# Mutating a nanobody against 7,8-dihydroneopterin aldolase

The target was 7,8-dihydroneopterin aldolase from an Actinomycetes bacterium.

Target sequence: MIPPGRREGGPEEGASGEDGMGISGRISITGLRAFAYHGCTPQEKERGQNFLVDLELEYDISAAAREDRLEKAVDYDRLAASVRELVIRERYDLIETLAERIARHVLDATPASWVRVKVRKPEAPLSCEVAEVAVELTLRRHG

Starting nanobody, numbered sequentially rather than by an antibody scheme: DVQLQASGGGSVQAGGSLRLSCVASQNVSSFLSMGWYRQVPGSQRERVALIYNSVLNYAGSVEGRFTISRDNAKNSIYLQMNNLKPEDSAVYYCRAIILQSYWGQGTQVTVSS

The predicted pose of the binder on its target:
């Protein structure tokens, strides 16, 4: 099962509508790719590299679950586009700083009370051979 | 760029009401989100209300008293503020987020005890 929107079997089955229960949805965006110039080294600042961003956030999706899925798909696309634009437009030495900035943006733009952000550098120019370098953090509205 | 013009601030006695307006230079239905923030001198801006597509979200301190709404025909969002308290005194800013963030110029709200 993962039917969009409503429970199966017909409209208004048993449970009270919006008032008795809320649907908390965990939304994930994984592998959001952006070419950008974050980094401490002159090579990173001059040549740039691909960054991958993973996001996870949670909010009440009760209204969206009852409406048309088309509108919900647009929300994910708009959020992803705004994060990608942030990564491309801004420049930081540390991906820790970039990750925090992305997290603040997502909390500002959405109803979520928390967001988990992972910034990955699969092309990081390191002296040791590694698959990628990444920073992951969680930011909560209250702390 | 998006330009936002905030208005509707003023002075009221405690228990009174005000309605803030924010007019956008672009179609507000195309935004990722819009919201209202407030700031007192010496403090960070606090988000009090948000519209994210069809979802409305409020700070706990204003829930039940404030209502955010959108009028697509007028490219506007509003904040209806009822049962105002002196603690609600602040400069109120509207904010829009599309690909990046845009702020209105602010409107002062003063609530006398």
């Amino acid at each position: 099962m993962i039917p969009p929107g409503r429970r199966e079997g017909g409209p208004e089955e048993g449970a009270s509508g919006e008032d008795g229960m809320g649907i908390s949805g965990r939304i994930s965006i994984t592998g959001l790719r952006a070419f950008a110039y974050h980094g401490c080294t002159p090579q990173e600042k001059e040549r740039g590299q691909n960054f991958l961003v993973d996001l996870e956030l949670e909010y009440d999706i009760s209204a969206a679950a009852r409406e048309d899925r088309l509108e919900k798909a647009v929300d994910y696309d708009r959020l992803a586009a705004s994060v990608r634009e942030l990564v491309i437009r801004e420049r930081y030495d540390l991906i820790e700083t970039l990750a925090e900035r992305i997290a603040r943006h997502v909390l500002d733009a959405t109803p979520a009370s928390w967001v988990r952000v992972k910034v990955r550098k699969p092309e990081a120019p390191l002296s040791c051979e590694v698959a990628e370098v990444a920073v992951e953090l969680t930011l909560r509205r209250h702390g | 760029d998006v330009q936002l013009q905030a208005s509707g601030g003023g002075s009221v006695q405690a228990g009174g009401s005000l309605r803030l307006s924010c007019v956008a230079s672009q179609n507000v239905s195309s935004f990722l989100s819009m919201g209202w923030y407030r700031q007192v001198p010496g403090s960070q801006r606090e988000r009090v209300a948000l519209i994210y597509n069809s979802v409305l979200n409020y700070a706990g301190s204003v829930e039940g008293r404030f209502t955010i709404s959108r009028d697509n025909a007028k490219n506007s969002i509003y904040l209806q503020m009822n049962n105002l308290k002196p603690e609600d005194s602040a400069v109120y800013y509207c904010r829009a987020i599309i690909l990046q963030s845009y702020w209105g110029q602010g409107t002062q709200v003063t609530v006398s005890s």

Every structure and binding outcome here was computed, and none came from an experiment.

(1) Against the starting design, the p.Ser30Asp mutant tied on predicted affinity. Ser30 in CDR1 only grazed target Arg78, and aspartate did no more, despite its complementary charge and a shift in the binder's placement. The starting design remained the current lead.

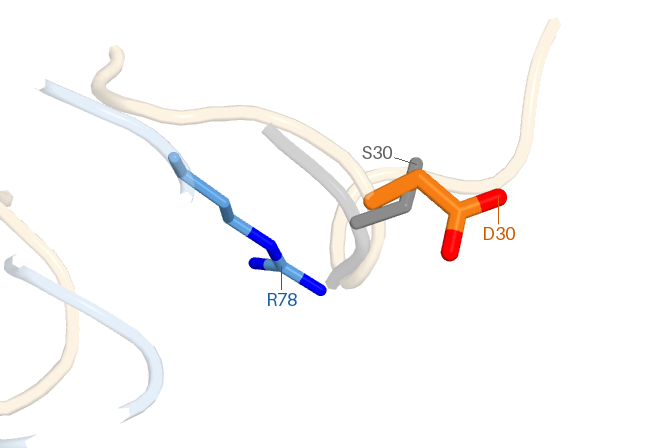
The p.Ser30Asp site, with the old side chain in gray, the new one in orange and target Arg78 in blue. These views use one predicted model apiece and draw its polar contacts as dashes; the text goes by what most predictions agree on, which may be fewer bonds.

(2) Computationally, the binder carrying p.Asn53Arg bound comparably to the current lead. In CDR2, a hydrogen bond to target Asp75 became a salt bridge, and the repositioned loop gained backbone hydrogen bonds. The arginine also lay near target Arg78, where repulsion may have offset those gains. The mutation was dropped.

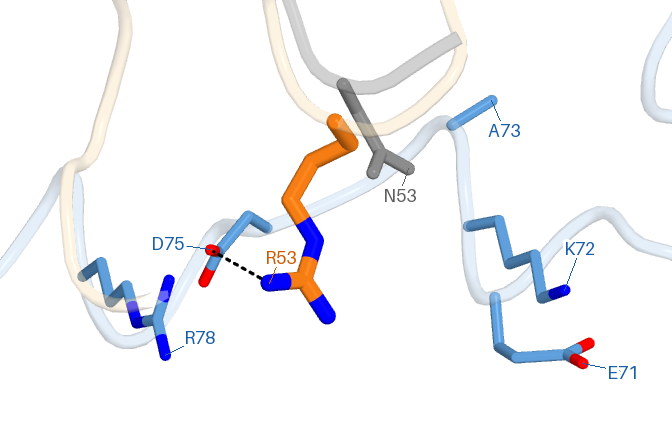
The p.Asn53Arg site with target Lys72, Asp75 and Arg78.

(3) Our model suggested that p.Tyr52Thr did not appreciably affect recognition of the target. The CDR2 tyrosine had rested against target Tyr59, Asp75, Thr110 and Pro111, whereas threonine reached only Pro111. The binder resettled, and new contacts from its Leu50 and Asn53 possibly compensated. Tyr52 stayed.

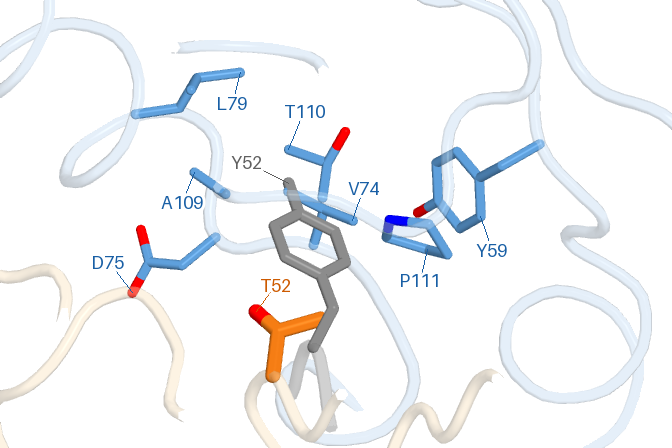
The p.Tyr52Thr site with target Tyr59, Asp75, Thr110 and Pro111.

(4) Modeling suggested that, upon p.Leu32Phe, the binder retained its affinity. Leu32 in CDR1 lay against target Arg78, Leu79 and Ala109. With the binder repositioned, phenylalanine kept Arg78 and Leu79 and exchanged Ala109 for Ser82. Another hydrophobic side chain apparently served here, but it was not adopted.

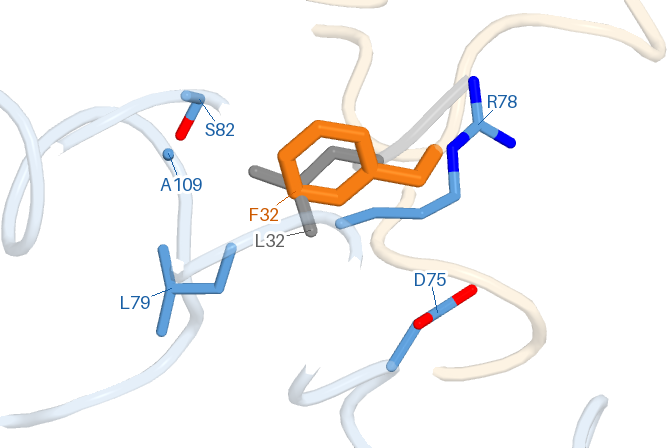
The p.Leu32Phe site with target Arg78, Leu79, Ser82 and Ala109.

(5) Against the current lead, the p.Leu99Val mutant won on predicted affinity. Leu99 in CDR3 had contacted Ala81 and Glu85 of the target. Valine sat against helical Ser82, Glu85 and Leu86, and its backbone hydrogen-bonded to target Arg101. The binder also moved, letting its Ser30 backbone bond to target Arg78, so better overall seating may explain the gain. This mutant became the current lead.

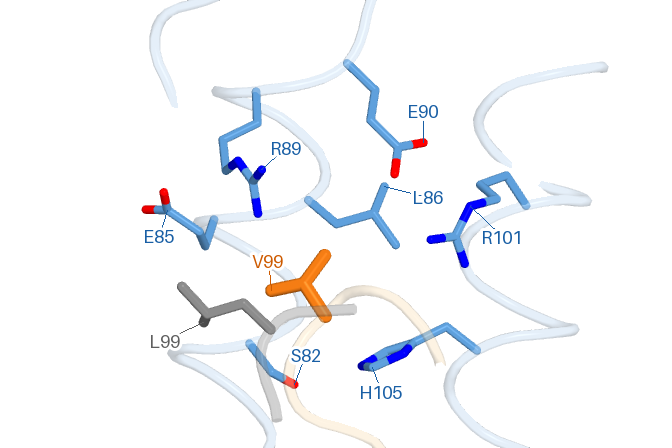
The p.Leu99Val site with target Ser82, Glu85, Leu86 and Arg101, the old binder superposed on the new pose.

(6) Computationally, the binder carrying p.Asn53Gly bound about as well as the current lead. In the new seating, Asn53 only brushed target Ala73 and Asp75, so removing its side chain probably cost little. The lead was unchanged.

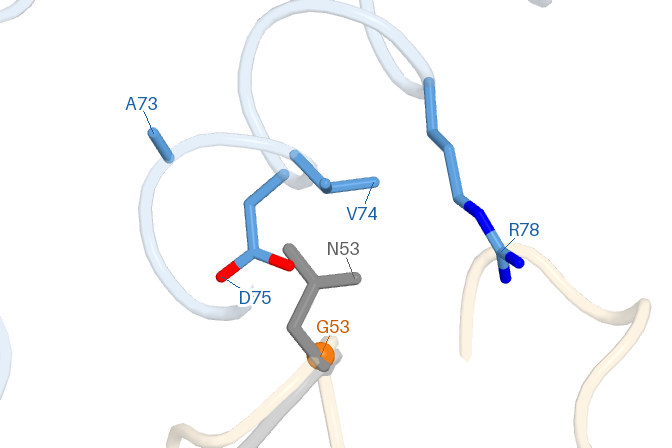
The p.Asn53Gly site with target Ala73 and Asp75.

(7) Our model suggested that p.Asn57Asp left recognition much the same. Both residues at this CDR2 position leaned on target Pro111, a contact that seemed indifferent to the added charge. Asn57 was kept.

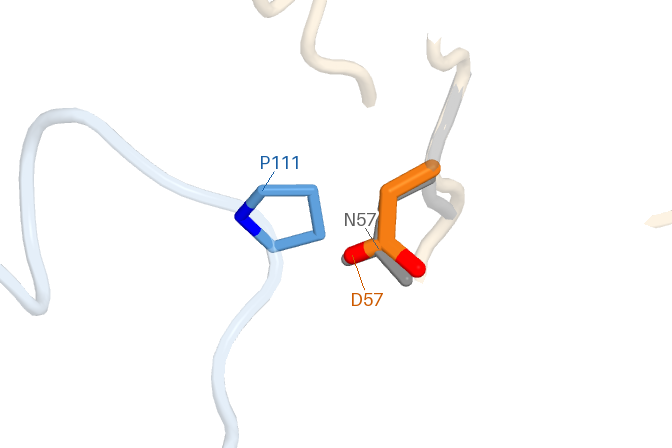
The p.Asn57Asp site with target Pro111.

(8) Modeling suggested that, upon p.Leu32Asn and p.Val99Arg, the binder lost much of its affinity. Asn32 held on to target Arg78 but gave up Leu79 and Ala109. Arg99 merely skimmed the helix that valine had rested on, and the hydrogen bond to target Arg101 disappeared. Replacing hydrophobic packing with polar side chains was the likely cause, though the blame could not be divided. Both mutations were discarded.

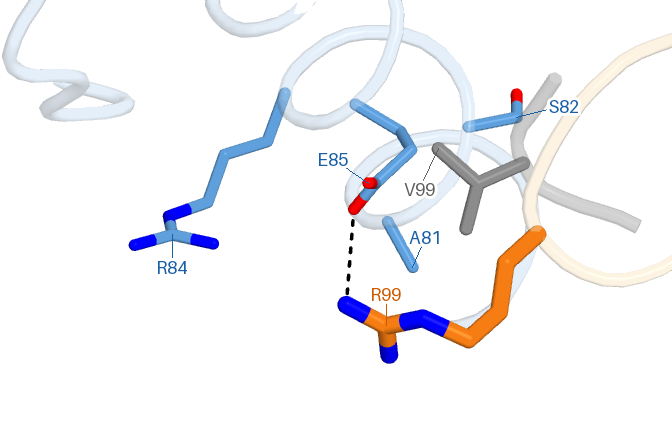
The p.Val99Arg site with target Ala81, Ser82 and Glu85, the old binder superposed on the new pose.

(9) Against the current lead, the p.Ser33His mutant lost heavily on predicted affinity. Ser33 in CDR1 had nestled against target Ala109 and hydrogen-bonded to its backbone. The mutant could not be placed reliably, so its contacts were unknown, but the ring may have been too bulky for so close an approach. Ser33 stayed.

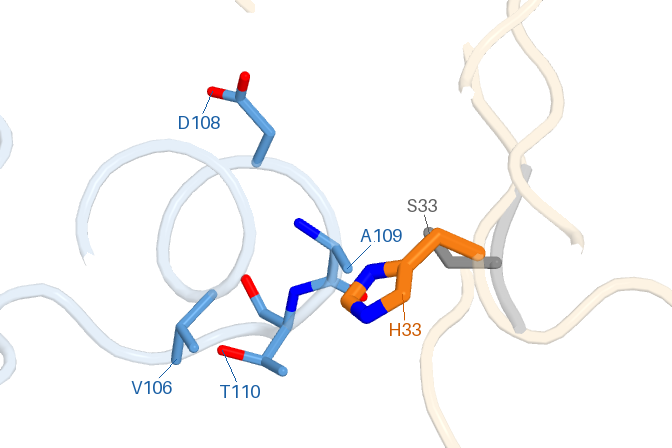
The p.Ser33His mutant overlaid on the earlier pose, with target Asp108, Ala109 and Thr110.

(10) Computationally, the binder carrying p.Ser33Gly and p.Ile98Phe bound comparably to the current lead. Glycine forfeited the hydrogen bond to target Ala109. In CDR3, where Ile98 had made little contact, phenylalanine met target Arg78 and Ser82, and its backbone bonded to Ser82 and His105. A loss and a gain may have cancelled, but neither mutation was tested alone, and neither was kept.

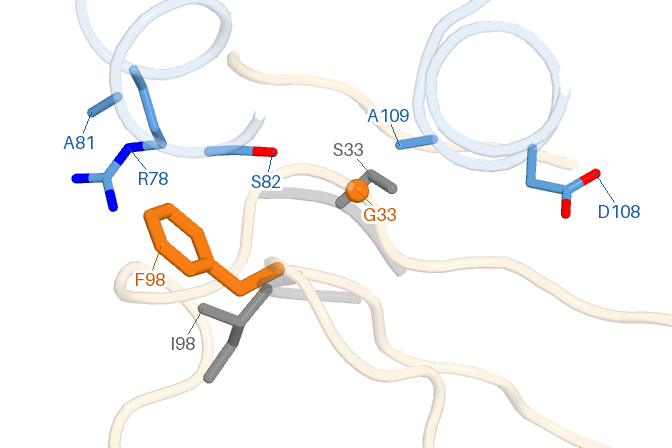
The p.Ser33Gly and p.Ile98Phe sites with target Arg78, Ser82 and Ala109.

(11) Our model suggested that p.Ser30Val with p.Tyr52Phe made little difference to recognition. Val30 preserved the backbone hydrogen bond to target Arg78, and Phe52 covered target Tyr59, Thr110 and Pro111 as tyrosine had. Both binder hydroxyl groups therefore looked dispensable. The lead stood.

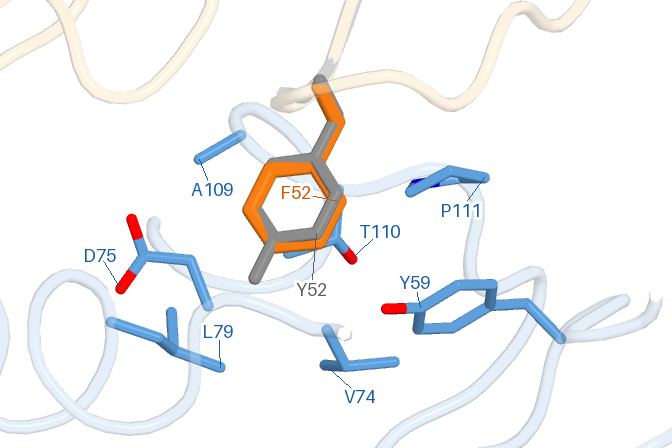
The p.Tyr52Phe site with target Tyr59, Thr110 and Pro111.

(12) Modeling suggested that, upon p.Asn53Gly and p.Gln100Asp, the binder gained affinity. Gly53 made no lasting contact. In CDR3, Asp100 turned glutamine's hydrogen bond to target Arg89 into a salt bridge, despite the nearby negative charge of target Glu90, and binder Val99 now also met Arg89. Because p.Asn53Gly alone had tied on the same lead, the aspartate probably supplied the gain. The double mutant became the current lead.

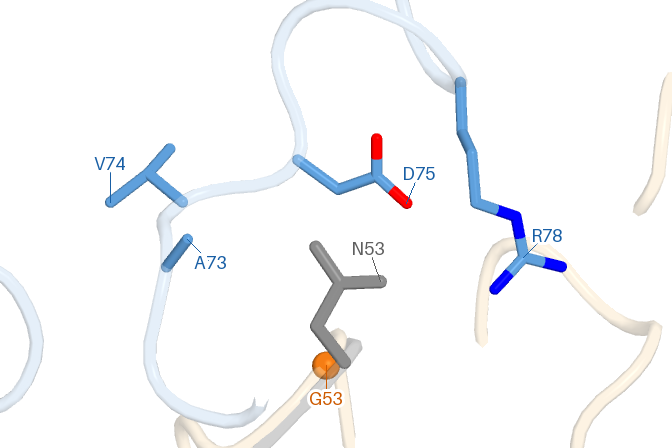
The p.Asn53Gly site with target Ala73, Val74, Asp75 and Arg78.

(13) Against the current lead, the mutant combining p.Leu32Ser and p.Val99Met lost by a wide margin on predicted affinity. Ser32 let go of target Leu79 and Ala109 and scarcely reached Arg78, which also lost its bonds to the backbone of binder Ser29 and Phe31. Met99 kept target Glu85 and Leu86 but not Ser82 or Arg89. Thinner packing at either site could have contributed, and both mutations were rejected.

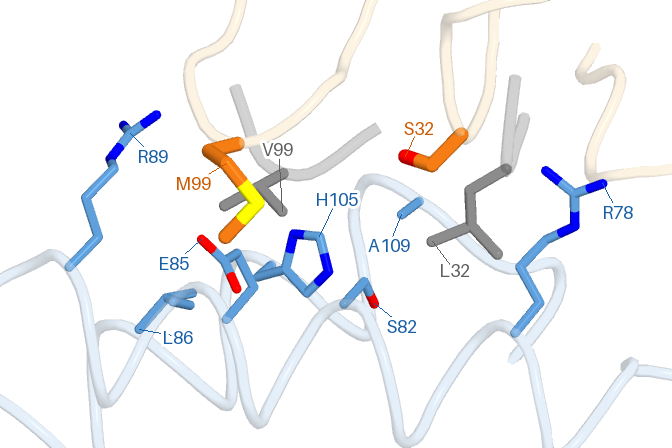
The p.Leu32Ser and p.Val99Met sites with target Arg78, Glu85, Leu86 and Ala109.

(14) Computationally, the binder carrying p.Val99Phe bound on a par with the current lead. Like valine, the ring contacted target Ser82, Glu85, Leu86 and Arg89. A backbone bond to target Arg101 appeared, while binder Asp100 lost its salt bridge, perhaps an even trade. Position 99 evidently did not have to be small, but valine was retained.

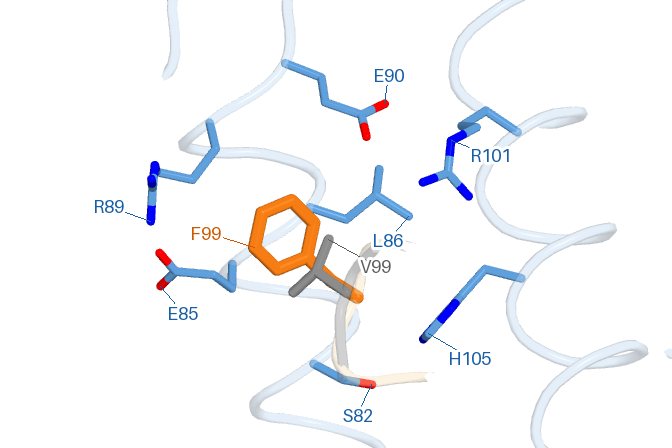
The p.Val99Phe site with target Glu85, Leu86, Arg89 and Arg101.

(15) Our model suggested that p.Ser29Leu had little effect on recognition. Both residues at this CDR1 position bonded to target Arg78 through the backbone, which likely made the side chain unimportant. The mutation was not carried forward.

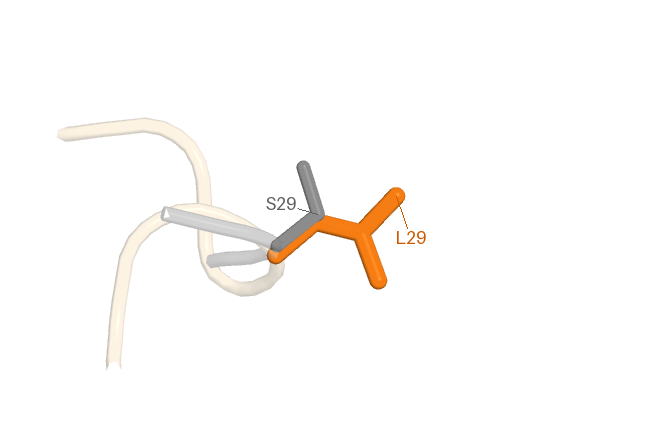
The p.Ser29Leu site, with no target residue near enough to draw.

(16) Modeling suggested that, upon p.Leu32Arg, the binder's affinity fell sharply. Arginine hydrogen-bonded to the backbone of target Leu70 and Ala73 and lay along Asp75 and Arg78, but left Leu79 and Ala109. Binder Ser29 and Phe31 also lost their bonds to target Arg78. This single mutation implied that new polar contacts could not replace hydrophobic packing at position 32. Leu32 stayed.

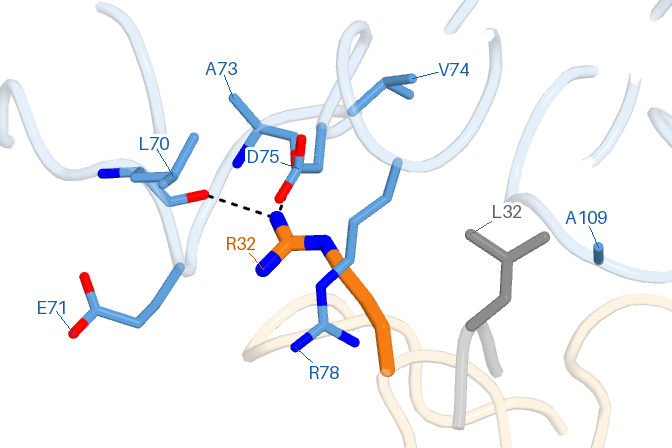
The p.Leu32Arg site with target Leu70, Ala73, Asp75 and Arg78.

(17) Against the current lead, the p.Val55Phe mutant tied on predicted affinity. Val55 in CDR2 had touched target Pro111. Phenylalanine instead reached target Tyr59 and Val74, while binder Tyr52 lost its own contact with Tyr59. Packing seemed to be redistributed rather than improved, and the lead was unchanged.

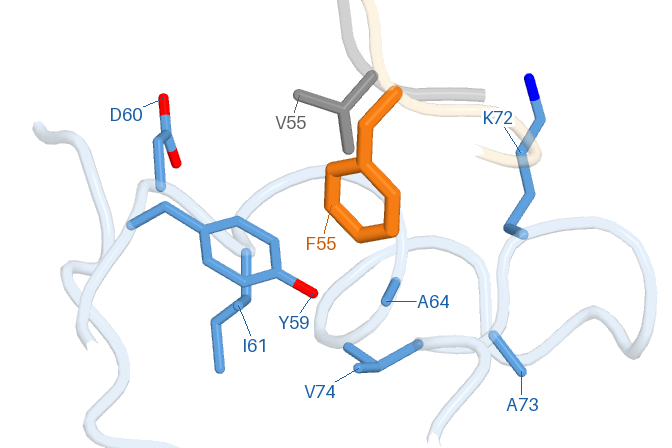
The p.Val55Phe site with target Tyr59 and Val74.

The best design was mutant 12, carrying p.Asn53Gly, p.Leu99Val and p.Gln100Asp. It was predicted to bind far better than the starting nanobody, with a confidently modelled interface.

Final sequence: DVQLQASGGGSVQAGGSLRLSCVASQNVSSFLSMGWYRQVPGSQRERVALIYGSVLNYAGSVEGRFTISRDNAKNSIYLQMNNLKPEDSAVYYCRAIIVDSYWGQGTQVTVSS

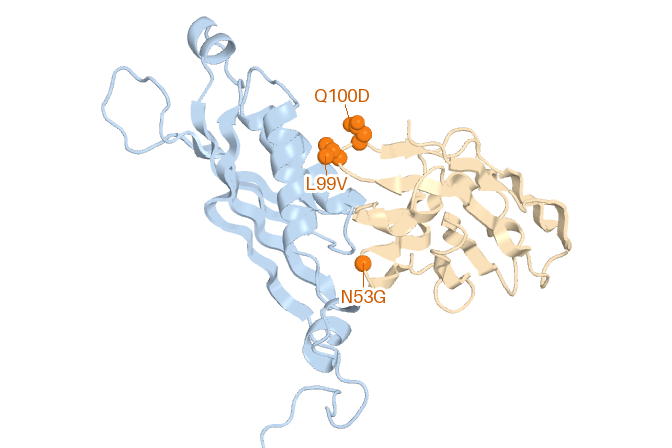
The final complex, with the target in pale blue, the binder in pale orange and side chains that differ from the start as orange spheres.

The predictions favor a hydrophobic residue, leucine or phenylalanine, at binder position 32 against target Arg78 and Leu79, with the neighboring CDR1 backbone bonding to Arg78. They favor a small residue such as serine at 33 beside target Ala109, valine or phenylalanine at 99 along the target helix from Ser82 to Arg89, and aspartate at 100 opposite target Arg89. Binder Arg47, Leu50, Arg95 and Ile97 engaged the target from Leu107 to Pro111, including a salt bridge from Arg95 to target Asp108, but their importance went untested.

Binder positions 29, 30, 52, 53, 55 and 57 tolerated the substitutions tried without a clear benefit of their own. The predictions argue against histidine, and perhaps other bulky residues, at 33, and against polar or charged residues at 32, even when they bring new hydrogen bonds.